# A minibinder for the edge of an acetyltransferase sheet

The edge of a β-sheet poses a double chemical problem. Its exposed backbone amides and carbonyls need partners in the right register, and the side chains around them need a complementary surface, greasy in some places and polar in others. Here the site belongs to the [ribosomal protein bS18]-alanine N-acetyltransferase of *Vagococcus penaei*, and the binder has 64 residues. All structures and binding outcomes below are computed predictions rather than measurements.

Target sequence: MRLAVDLFDLSQSAFLASGSPWTESQFTESFANHQLFYILFYDEQSVVQGYICCQWVLDEAELLLIAVHPELRGQSIASRLIQQAREYLMKQKVIQFYLEVRASNQSAQMVYLKNQFQIVGERKNYYHQPKETAIIMATKLQEE

Starting binder: MKWYRIRFYVIDDDGRRTLLQAMMMRKPDGVEESELEELMLDVLSNIDLENYEIDVEELEEDEE

The two are predicted to dock like this:
């Protein structure tokens, strides 16, 4: 699957310290998971340079992965992808959109805070290599 | 399962199209297949309004 290779390669670049969170095979398998959706951003050469992958089940959704090529940072592409995912989920009457992020990843946390996510909790020792607390962030998409 | 790929292209002055964004998803409940183009436009919102093309493709040819 060409797209899975492209997403893996992009993720290798975007997650410098740890490399891609998913293997190429996991990207391939994700395209068979009908609970997921992607929004993709391409450059003028039709190469994917940004993506967001979310899982939507019932009235809740989770941001699973988001990546933007380092050379394109500072252009608000991550915020744009987040807002596009929010818009889609709001139209589908989804109530809550949440994510997990490493406590040390303050850059990503700042992006999420700017995009209406709030810290709602944490999970100690959630991440491995190294062990690290996950910060749980969420945004409410609808009034109850 | 109905899985869709919706691709959004910008058209230049020579009529050439450049892929700008895509969405891959199941068709949402209450949205007809004929409405997926409008859904994509709403989600993507800040696109060149005059010169674009949207391609909607159902992805059922493989083991979905």
């Amino acid at each position: 699957m060409r797209l899975a290779v492209d997403l893996f390669d992009l993720s290798q670049s975007a997650f410098l310290a740890s490399g891609s969170p998913w293997t190429e095979s996991q990207f391939t398998e994700s395209f068979a998971n009908h609970q997921l959706f992607y929004i993709l951003f391409y450059d003028e050469q039709s190469v994917v340079q940004g993506y967001i992958c979310c899982q939507w089940v019932l009235d809740e959704a989770e941001l699973l992965l988001i990546a933007v090529h380092p050379e394109l940072r500072g252009q608000s592409i991550a915020s744009r992808l987040i807002q596009q995912a929010r818009e889609y989920l709001m139209k589908q009457k989804v109530i809550q959109f949440y994510l997990e992020v490493r406590a040390s990843n303050q850059s990503a946390q700042m992006v999420y805070l700017k995009n209406q996510f709030q810290i709602v909790g944490e999970r100690k020792n959630y991440y491995h290599q190294p062990k690290e607390t996950a910060i749980i962030m969420a945004t409410k998409l609808q009034e109850e | 399962m109905k899985w869709y790929r919706i691709r959004f292209y910008v058209i230049d002055d020579d009529g050439r199209r450049t892929l700008l964004q895509a969405m891959m998803m199941r068709k949402p409940d209450g949205v007809e297949e004929s409405e997926l183009e409008e859904l994509m436009l709403d989600v993507l919102s800040n696109i060149d309004l005059e010169n674009y093309e949207i391609d909607v493709e159902e992805l059922e040819e493989d083991e979905e």

In the starting model, the binder's second strand pairs with a target strand: binder Leu20, Ala22 and Met24 make backbone hydrogen bonds to target Tyr42, Leu40 and Tyr38, respectively. The binder's first helix lies against a target helix bearing Gln84, Tyr88 and Lys91. Each design is made from, and compared with, the best so far, which I call the baseline. Mutations are always in the binder.

## Design 1: p.Leu20Asp and p.Met23Tyr

With p.Leu20Asp and p.Met23Tyr introduced, predicted affinity falls. Both sit on the pairing strand. Asp20 keeps the backbone bond to target Tyr42 and adds a salt bridge to Arg80. Tyr23 still touches target Ile39 and Tyr88 but loses methionine's contact with Phe37. A rigid ring may fit less well than a flexible chain, although either mutation could be responsible.

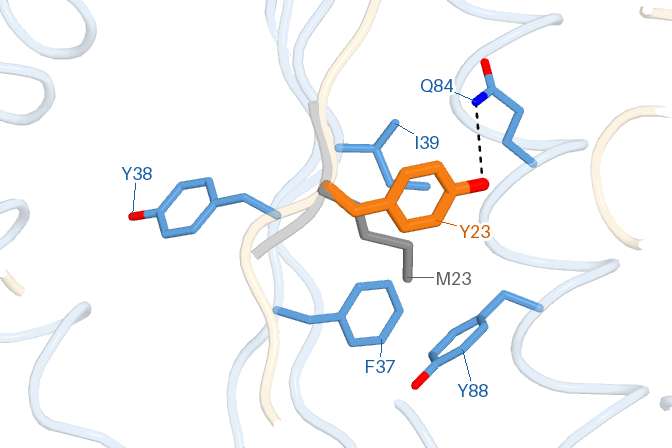
Binder p.Met23Tyr with target Phe37, Ile39 and Tyr88; in the close-ups, the old side chain is gray, the new one orange and target residues blue. These views use one predicted model apiece and draw its polar contacts as dashes; a bond that most other predictions lack is treated as absent in the text.

## Design 2: p.Ala22Gln and p.Arg26Leu

Honestly, the p.Ala22Gln, p.Arg26Leu mutant looks like a large step backward in predicted binding. The binder docks differently. Gln22 abandons alanine's pairing with target Leu40 for Tyr88, while position 26 leaves target His34 and pairs with Leu40 and Tyr42. Glutamine may be too big for alanine's place, but I cannot separate the two effects.

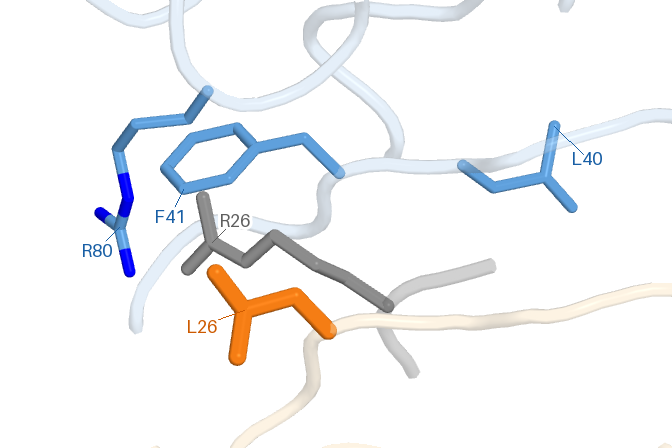
Binder p.Arg26Leu with target Leu40, Phe41 and Arg80, the old binder laid onto the new pose.

## Design 3: p.Met23Ile

Provided p.Met23Ile is present, the binder's hold on the target is expected to loosen. Methionine reaches target Phe37, Ile39 and Tyr88, whereas isoleucine touches only Ile39. Both are hydrophobic, so the likely issue is shape: isoleucine is shorter and branches next to the backbone.

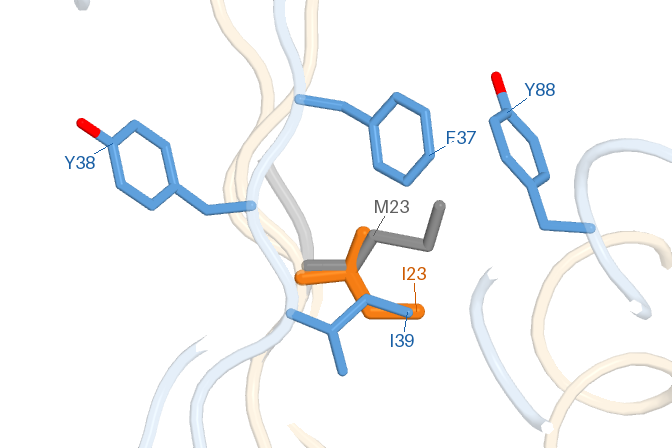
Binder p.Met23Ile with target Phe37, Tyr38, Ile39 and Tyr88.

## Design 4: p.Pro28Ala

Predicted affinity for the p.Pro28Ala variant goes down sharply. Pro28, in the loop after the pairing strand, rests against target Tyr88 and Gln92. Alanine makes no lasting contact, and the pose shifts. Proline probably supplies both a packing surface and a restraint on the loop.

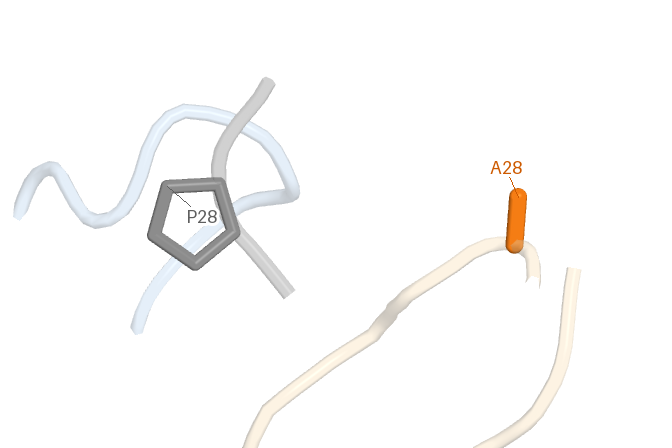
Binder p.Pro28Ala, the old binder laid onto the new pose, with no target residue close enough to draw.

## Design 5: p.Glu64Leu

The p.Glu64Leu variant brings a predicted gain in affinity. The C-terminal glutamate has no stable partner, but leucine settles against target Phe31 and makes a backbone hydrogen bond with target Leu3. Burying a nonpolar side chain plausibly holds the tail where its backbone can pair. This design becomes the baseline.

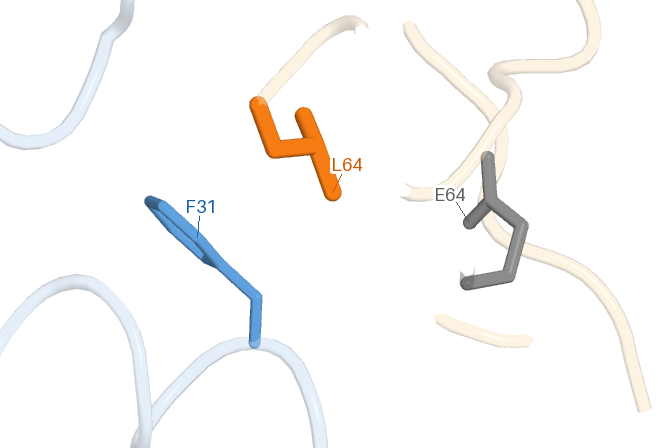
Binder p.Glu64Leu with target Phe31, the old binder laid onto the new pose.

## Design 6: p.Val43Leu

With p.Val43Leu introduced, modelled affinity falls steeply. Val43, on the binder helix, lies against target Gln84 and Tyr88. Leucine keeps both and adds Glu87, but binder Leu44 loses Gln84 and binder Arg26 loses a hydrogen bond to the backbone of target Phe31. I suspect the extra bulk changes how the binder seats.

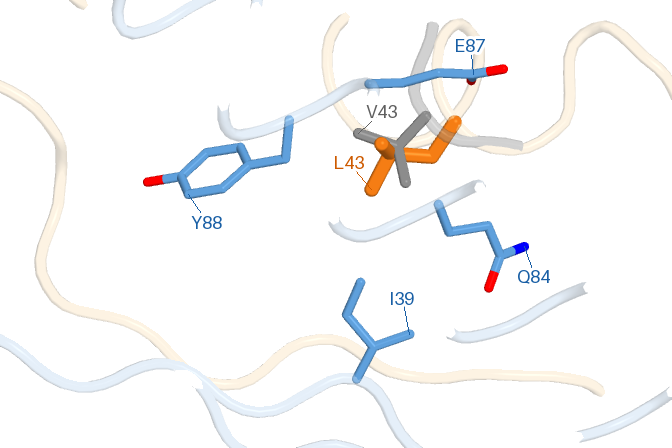
Binder p.Val43Leu with target Ile39, Gln84, Glu87 and Tyr88.

## Design 7: p.Leu19Tyr

The p.Leu19Tyr mutant looks like a major setback for predicted binding. Leu19, early in the pairing strand, leans on target Tyr42, and the new tyrosine finds no consistent partner. Contacts gained elsewhere, including binder Trp3 with target Leu36 and Tyr38, do not compensate. This spot seems to suit an aliphatic chain better than a large, stiff ring.

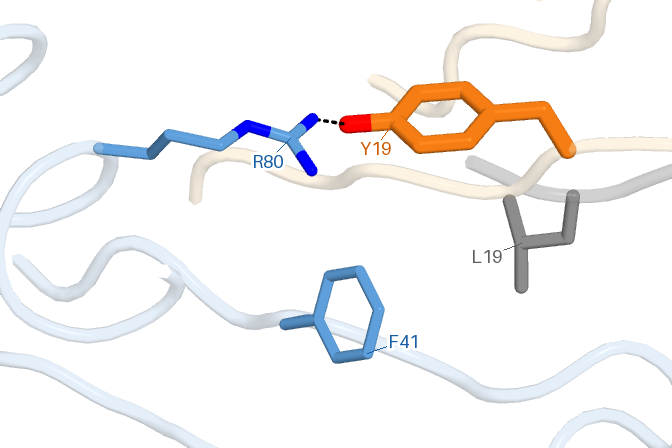
Binder p.Leu19Tyr with target Phe41 and Arg80, the old binder laid onto the new pose.

## Design 8: p.Val43Asn and p.Ile47Asp

With p.Val43Asn and p.Ile47Asp both present, the predicted hold loosens drastically. No reliable docking emerges, so the new contacts cannot be read. Asparagine replaces the valine against target Gln84 and Tyr88, and aspartate replaces a loop isoleucine that grazes Arg80 and Gln84. Stripping water from these polar groups may be costly, though neither is tested alone.

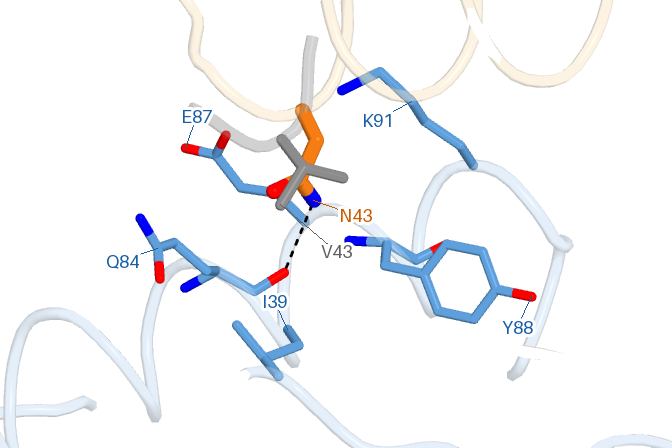
Binder p.Val43Asn with target Ile39, Gln84, Glu87, Tyr88 and Lys91.

## Design 9: p.Leu20Val and p.Glu63Asp

Predicted affinity for the p.Leu20Val, p.Glu63Asp variant stays about the same. Valine preserves the bond to target Tyr42, as one expects of a backbone interaction, and neither acid at tail position 63 engages the target steadily. Binder Arg26 loses its bond to target Phe31 here too, so that loss alone is unlikely to explain design 6. The baseline stands.

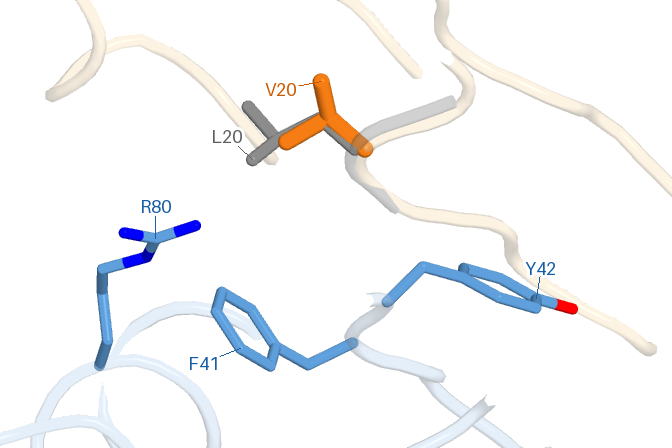
Binder p.Leu20Val with target Phe41, Tyr42 and Arg80.

## Design 10: p.Met23Ile and p.Leu64Gln

Combining p.Met23Ile with p.Leu64Gln gives a large predicted loss of affinity. In this baseline Met23 touches target Ile39 and Tyr88, and isoleucine again keeps only Ile39. Gln64 gives up both the packing on target Phe31 and the backbone bond to Leu3. Isoleucine is already unfavorable alone, and the polar tail probably adds to the cost.

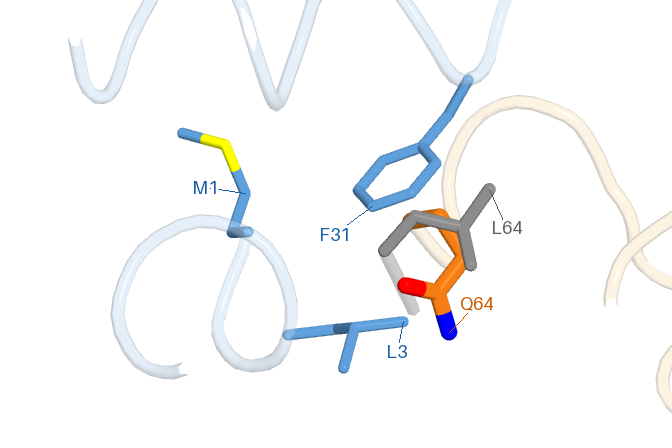
Binder p.Leu64Gln with target Met1, Leu3 and Phe31.

## Design 11: p.Leu20Gln and p.Met23Leu

With p.Leu20Gln and p.Met23Leu introduced, computed affinity rises. Gln20 keeps the pairing with target Tyr42, and its side chain can accept a hydrogen bond, gaining one with Arg80. Leu23, which branches farther out than isoleucine, retains both target Ile39 and Tyr88. Binder Trp3 also picks up target Leu36. The credit cannot be divided, and both mutations enter the baseline.

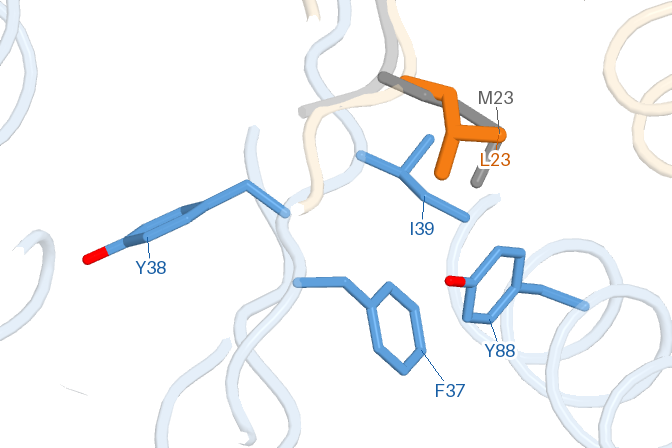
Binder p.Met23Leu with target Phe37, Tyr38, Ile39 and Tyr88.

## Design 12: p.Arg26Lys and p.Val43Pro

Frankly, the p.Arg26Lys, p.Val43Pro mutant looks like a long step backward in modelled affinity. Lysine still touches target His34 but lacks arginine's hydrogen bonds to that residue and to the Phe31 backbone. Pro43 keeps target Tyr88 and trades Gln84 for Glu87, while binder Gln20 and Gln21 both lose their bonds to target Arg80. Proline, having no amide hydrogen, may distort the helix, but lysine could contribute too.

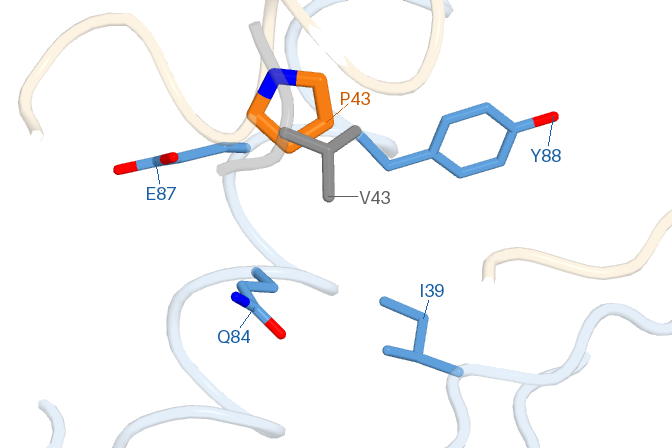
Binder p.Val43Pro with target Ile39, Gln84, Glu87 and Tyr88.

## Design 13: p.Asp42Glu

With p.Asp42Glu in place, the binder's predicted grip holds about steady. Either acid at this helix position packs against target Lys91 and forms a salt bridge, the flexible lysine presumably accommodating the extra methylene. The bond from binder Gln20 to target Arg80 disappears at no clear cost. Asp42 stays in the baseline.

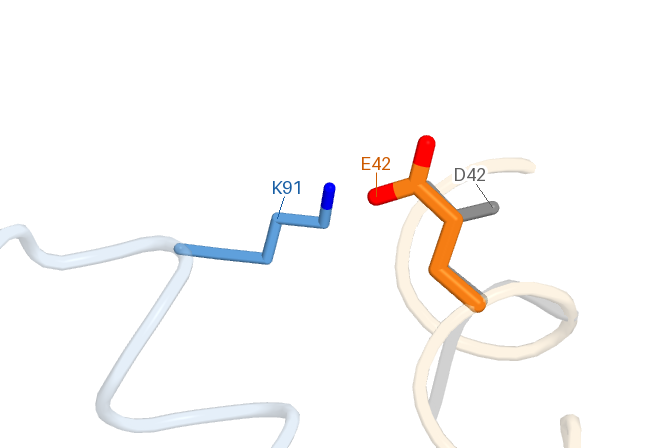
Binder p.Asp42Glu with target Lys91.

## Design 14: p.Ala22Lys

Predicted affinity for the p.Ala22Lys variant drops a long way, and the model finds no convincing pose. Ala22 pairs with the backbone of target Leu40 and nestles against Leu40 and Tyr42. A long, charged chain probably has neither room nor a partner there. Together with design 2, this suggests that the position should stay small.

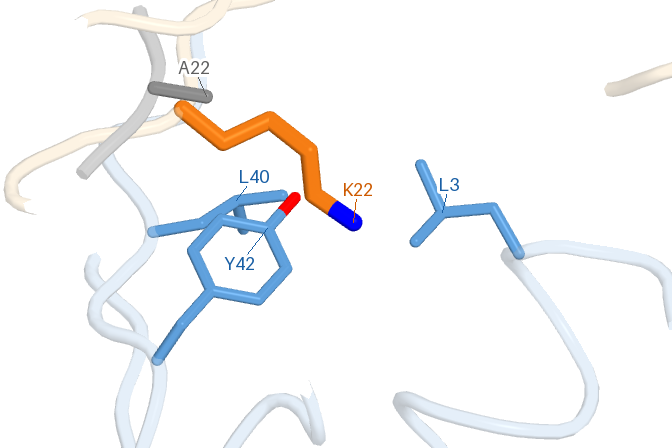
Binder p.Ala22Lys with target Leu3, Leu40 and Tyr42, the variant laid onto the earlier design's pose.

## Design 15: p.Leu19Met

The p.Leu19Met variant comes out near parity in predicted affinity. Methionine lies on target Tyr42 as leucine does. Unlike tyrosine, it is flexible and close to leucine in volume, which may be why the contact survives. The baseline keeps Leu19.

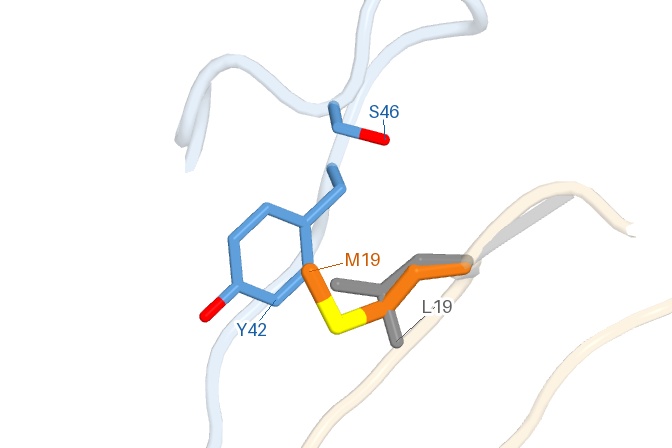
Binder p.Leu19Met with target Tyr42 and Ser46.

## Design 16: p.Glu37Lys and p.Leu44Met

With p.Glu37Lys and p.Leu44Met introduced, predicted affinity rises. Both lie on the binder helix. Position 37 reverses its charge but has no stable target contact before or after. Met44 brushes target Arg80 as well as the Gln84 that leucine grazes, while binder Leu39 loses target Lys91. These small changes do not explain the gain. The pair is carried into the baseline.

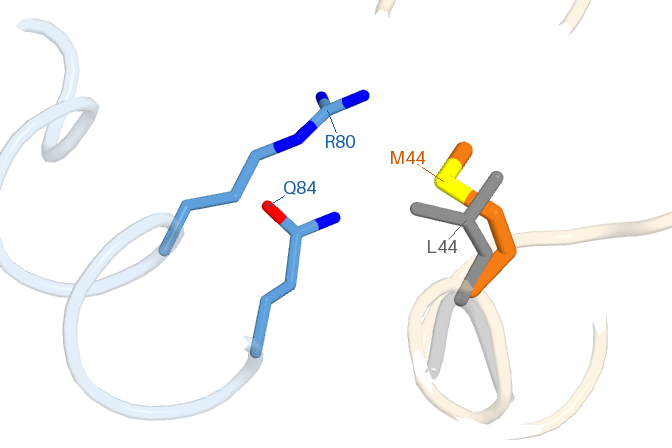
Binder p.Leu44Met with target Arg80 and Gln84.

## Design 17: p.Met25Pro and p.Asp42Glu

The p.Met25Pro, p.Asp42Glu mutant looks like a big step backward in computed binding, with no trustworthy pose. In the baseline, Met25 on the pairing strand covers target Phe37 and Tyr88, and Asp42 touches target Lys91. Glutamate is tolerated in design 13, so suspicion falls on proline, which shortens the side chain and suits a strand poorly. The combination may also matter.

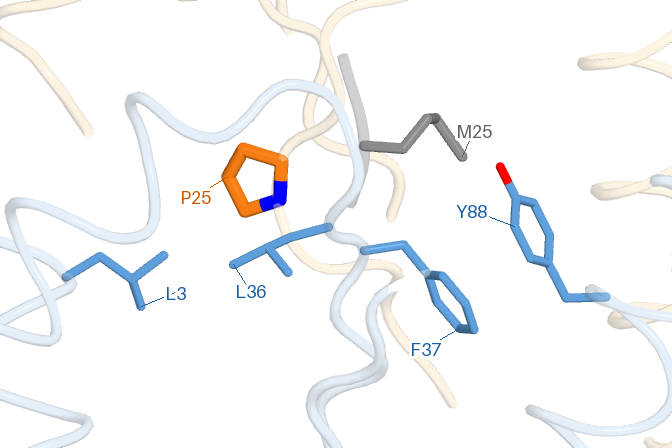
Binder p.Met25Pro with target Leu3, Leu36, Phe37 and Tyr88, the variant laid onto the earlier design's pose.

## Design 18: p.Gln21Ala and p.Met25Pro

Provided p.Gln21Ala and p.Met25Pro are present, the hold is predicted to loosen. Gln21 lies against target Phe41 and hydrogen-bonds to Arg80, Gln84 and the Leu40 backbone, whereas alanine merely skims Leu40 and Tyr42. Pro25 keeps target Tyr88 but loses Phe37. Either loss could account for the decline. The binder still docks, so proline here does not invariably abolish the pose.

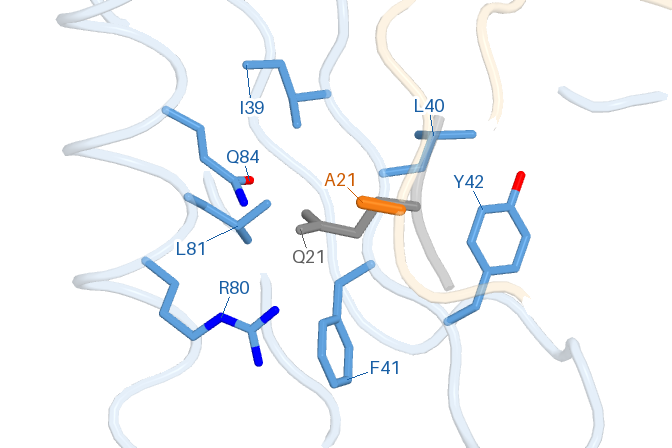
Binder p.Gln21Ala with target Leu40, Phe41, Tyr42, Arg80 and Gln84.

## Design 19: p.Leu19Tyr and p.Gln21Val

Predicted affinity for the p.Leu19Tyr, p.Gln21Val variant goes down heavily. The binder takes a different pose. Tyr19 leaves target Tyr42 for Phe37, Tyr88 and the Tyr38 backbone, and Val21 lands on target Phe31 and Leu40 without glutamine's hydrogen bonds. Tyrosine is already unfavorable in design 7, and removing glutamine's directional bonds may make it easier for the strand to slip.

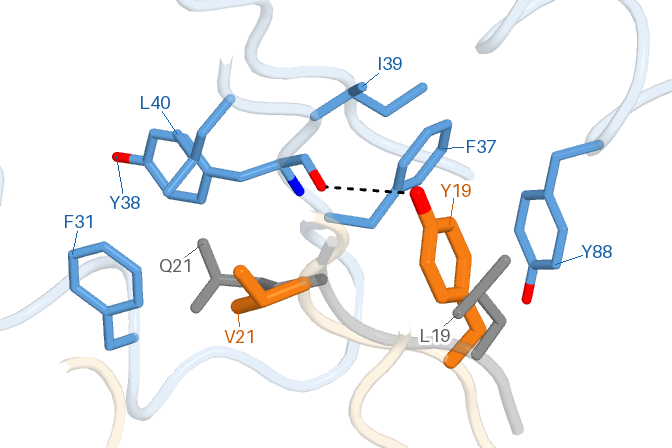
Binder p.Gln21Val and p.Leu19Tyr with target Phe31, Phe37, Tyr38, Leu40 and Tyr88, the old binder laid onto the new pose.

## The resulting complex

Design 16 is the best overall, carrying p.Leu20Gln, p.Met23Leu, p.Glu37Lys, p.Leu44Met and p.Glu64Leu. Its predicted binding is far better than that of the starting binder, and its interface is modelled with confidence.

Final binder: MKWYRIRFYVIDDDGRRTLQQALMMRKPDGVEESELKELMLDVMSNIDLENYEIDVEELEEDEL

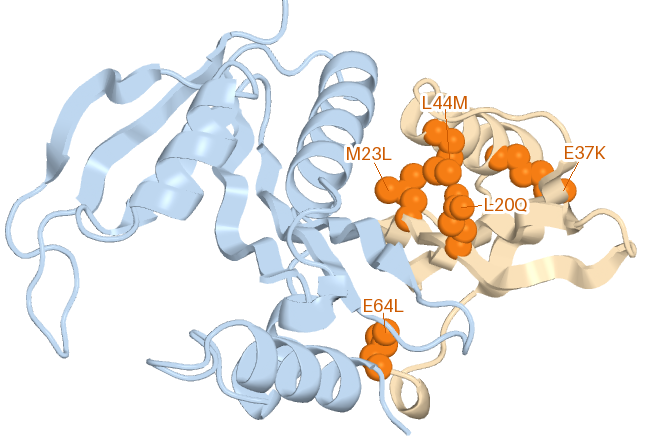
The whole final complex, with the target pale blue, the binder pale orange and the side chains that differ from the start as orange spheres.

## What this target wants from a binder

The predictions favor a strand held in register, with binder positions 20, 22 and 24 paired to target Tyr42, Leu40 and Tyr38. Along it, they favor leucine or methionine at 19, alanine at 22, and leucine or methionine at 23 to span target Ile39 and Tyr88. Position 20 tolerates some variety, and glutamine there can reach target Arg80. Gln21 supplies a network of hydrogen bonds, Met25 covers target Phe37 and Tyr88, and Arg26 engages target His34, although these three are only changed alongside other mutations.

Beyond the strand, the models prefer proline at 28, a compact valine at 43 against target Gln84 and Tyr88, and either acid at 42 near target Lys91. A hydrophobic residue at 64 appears to anchor the tail on target Phe31, beside binder Trp3. Lys37 and Met44 help as a pair, for reasons that remain unclear.

The predictions argue against tyrosine at 19, long polar or charged chains at 22, isoleucine at 23, leucine at 43 and a polar residue at 64. Designs with proline at 25 or 43, or with polar groups at both 43 and 47, also fare poorly. An added contact is no guarantee of better predicted binding, and the favored side chains are those that fit while leaving the strand pairing undisturbed.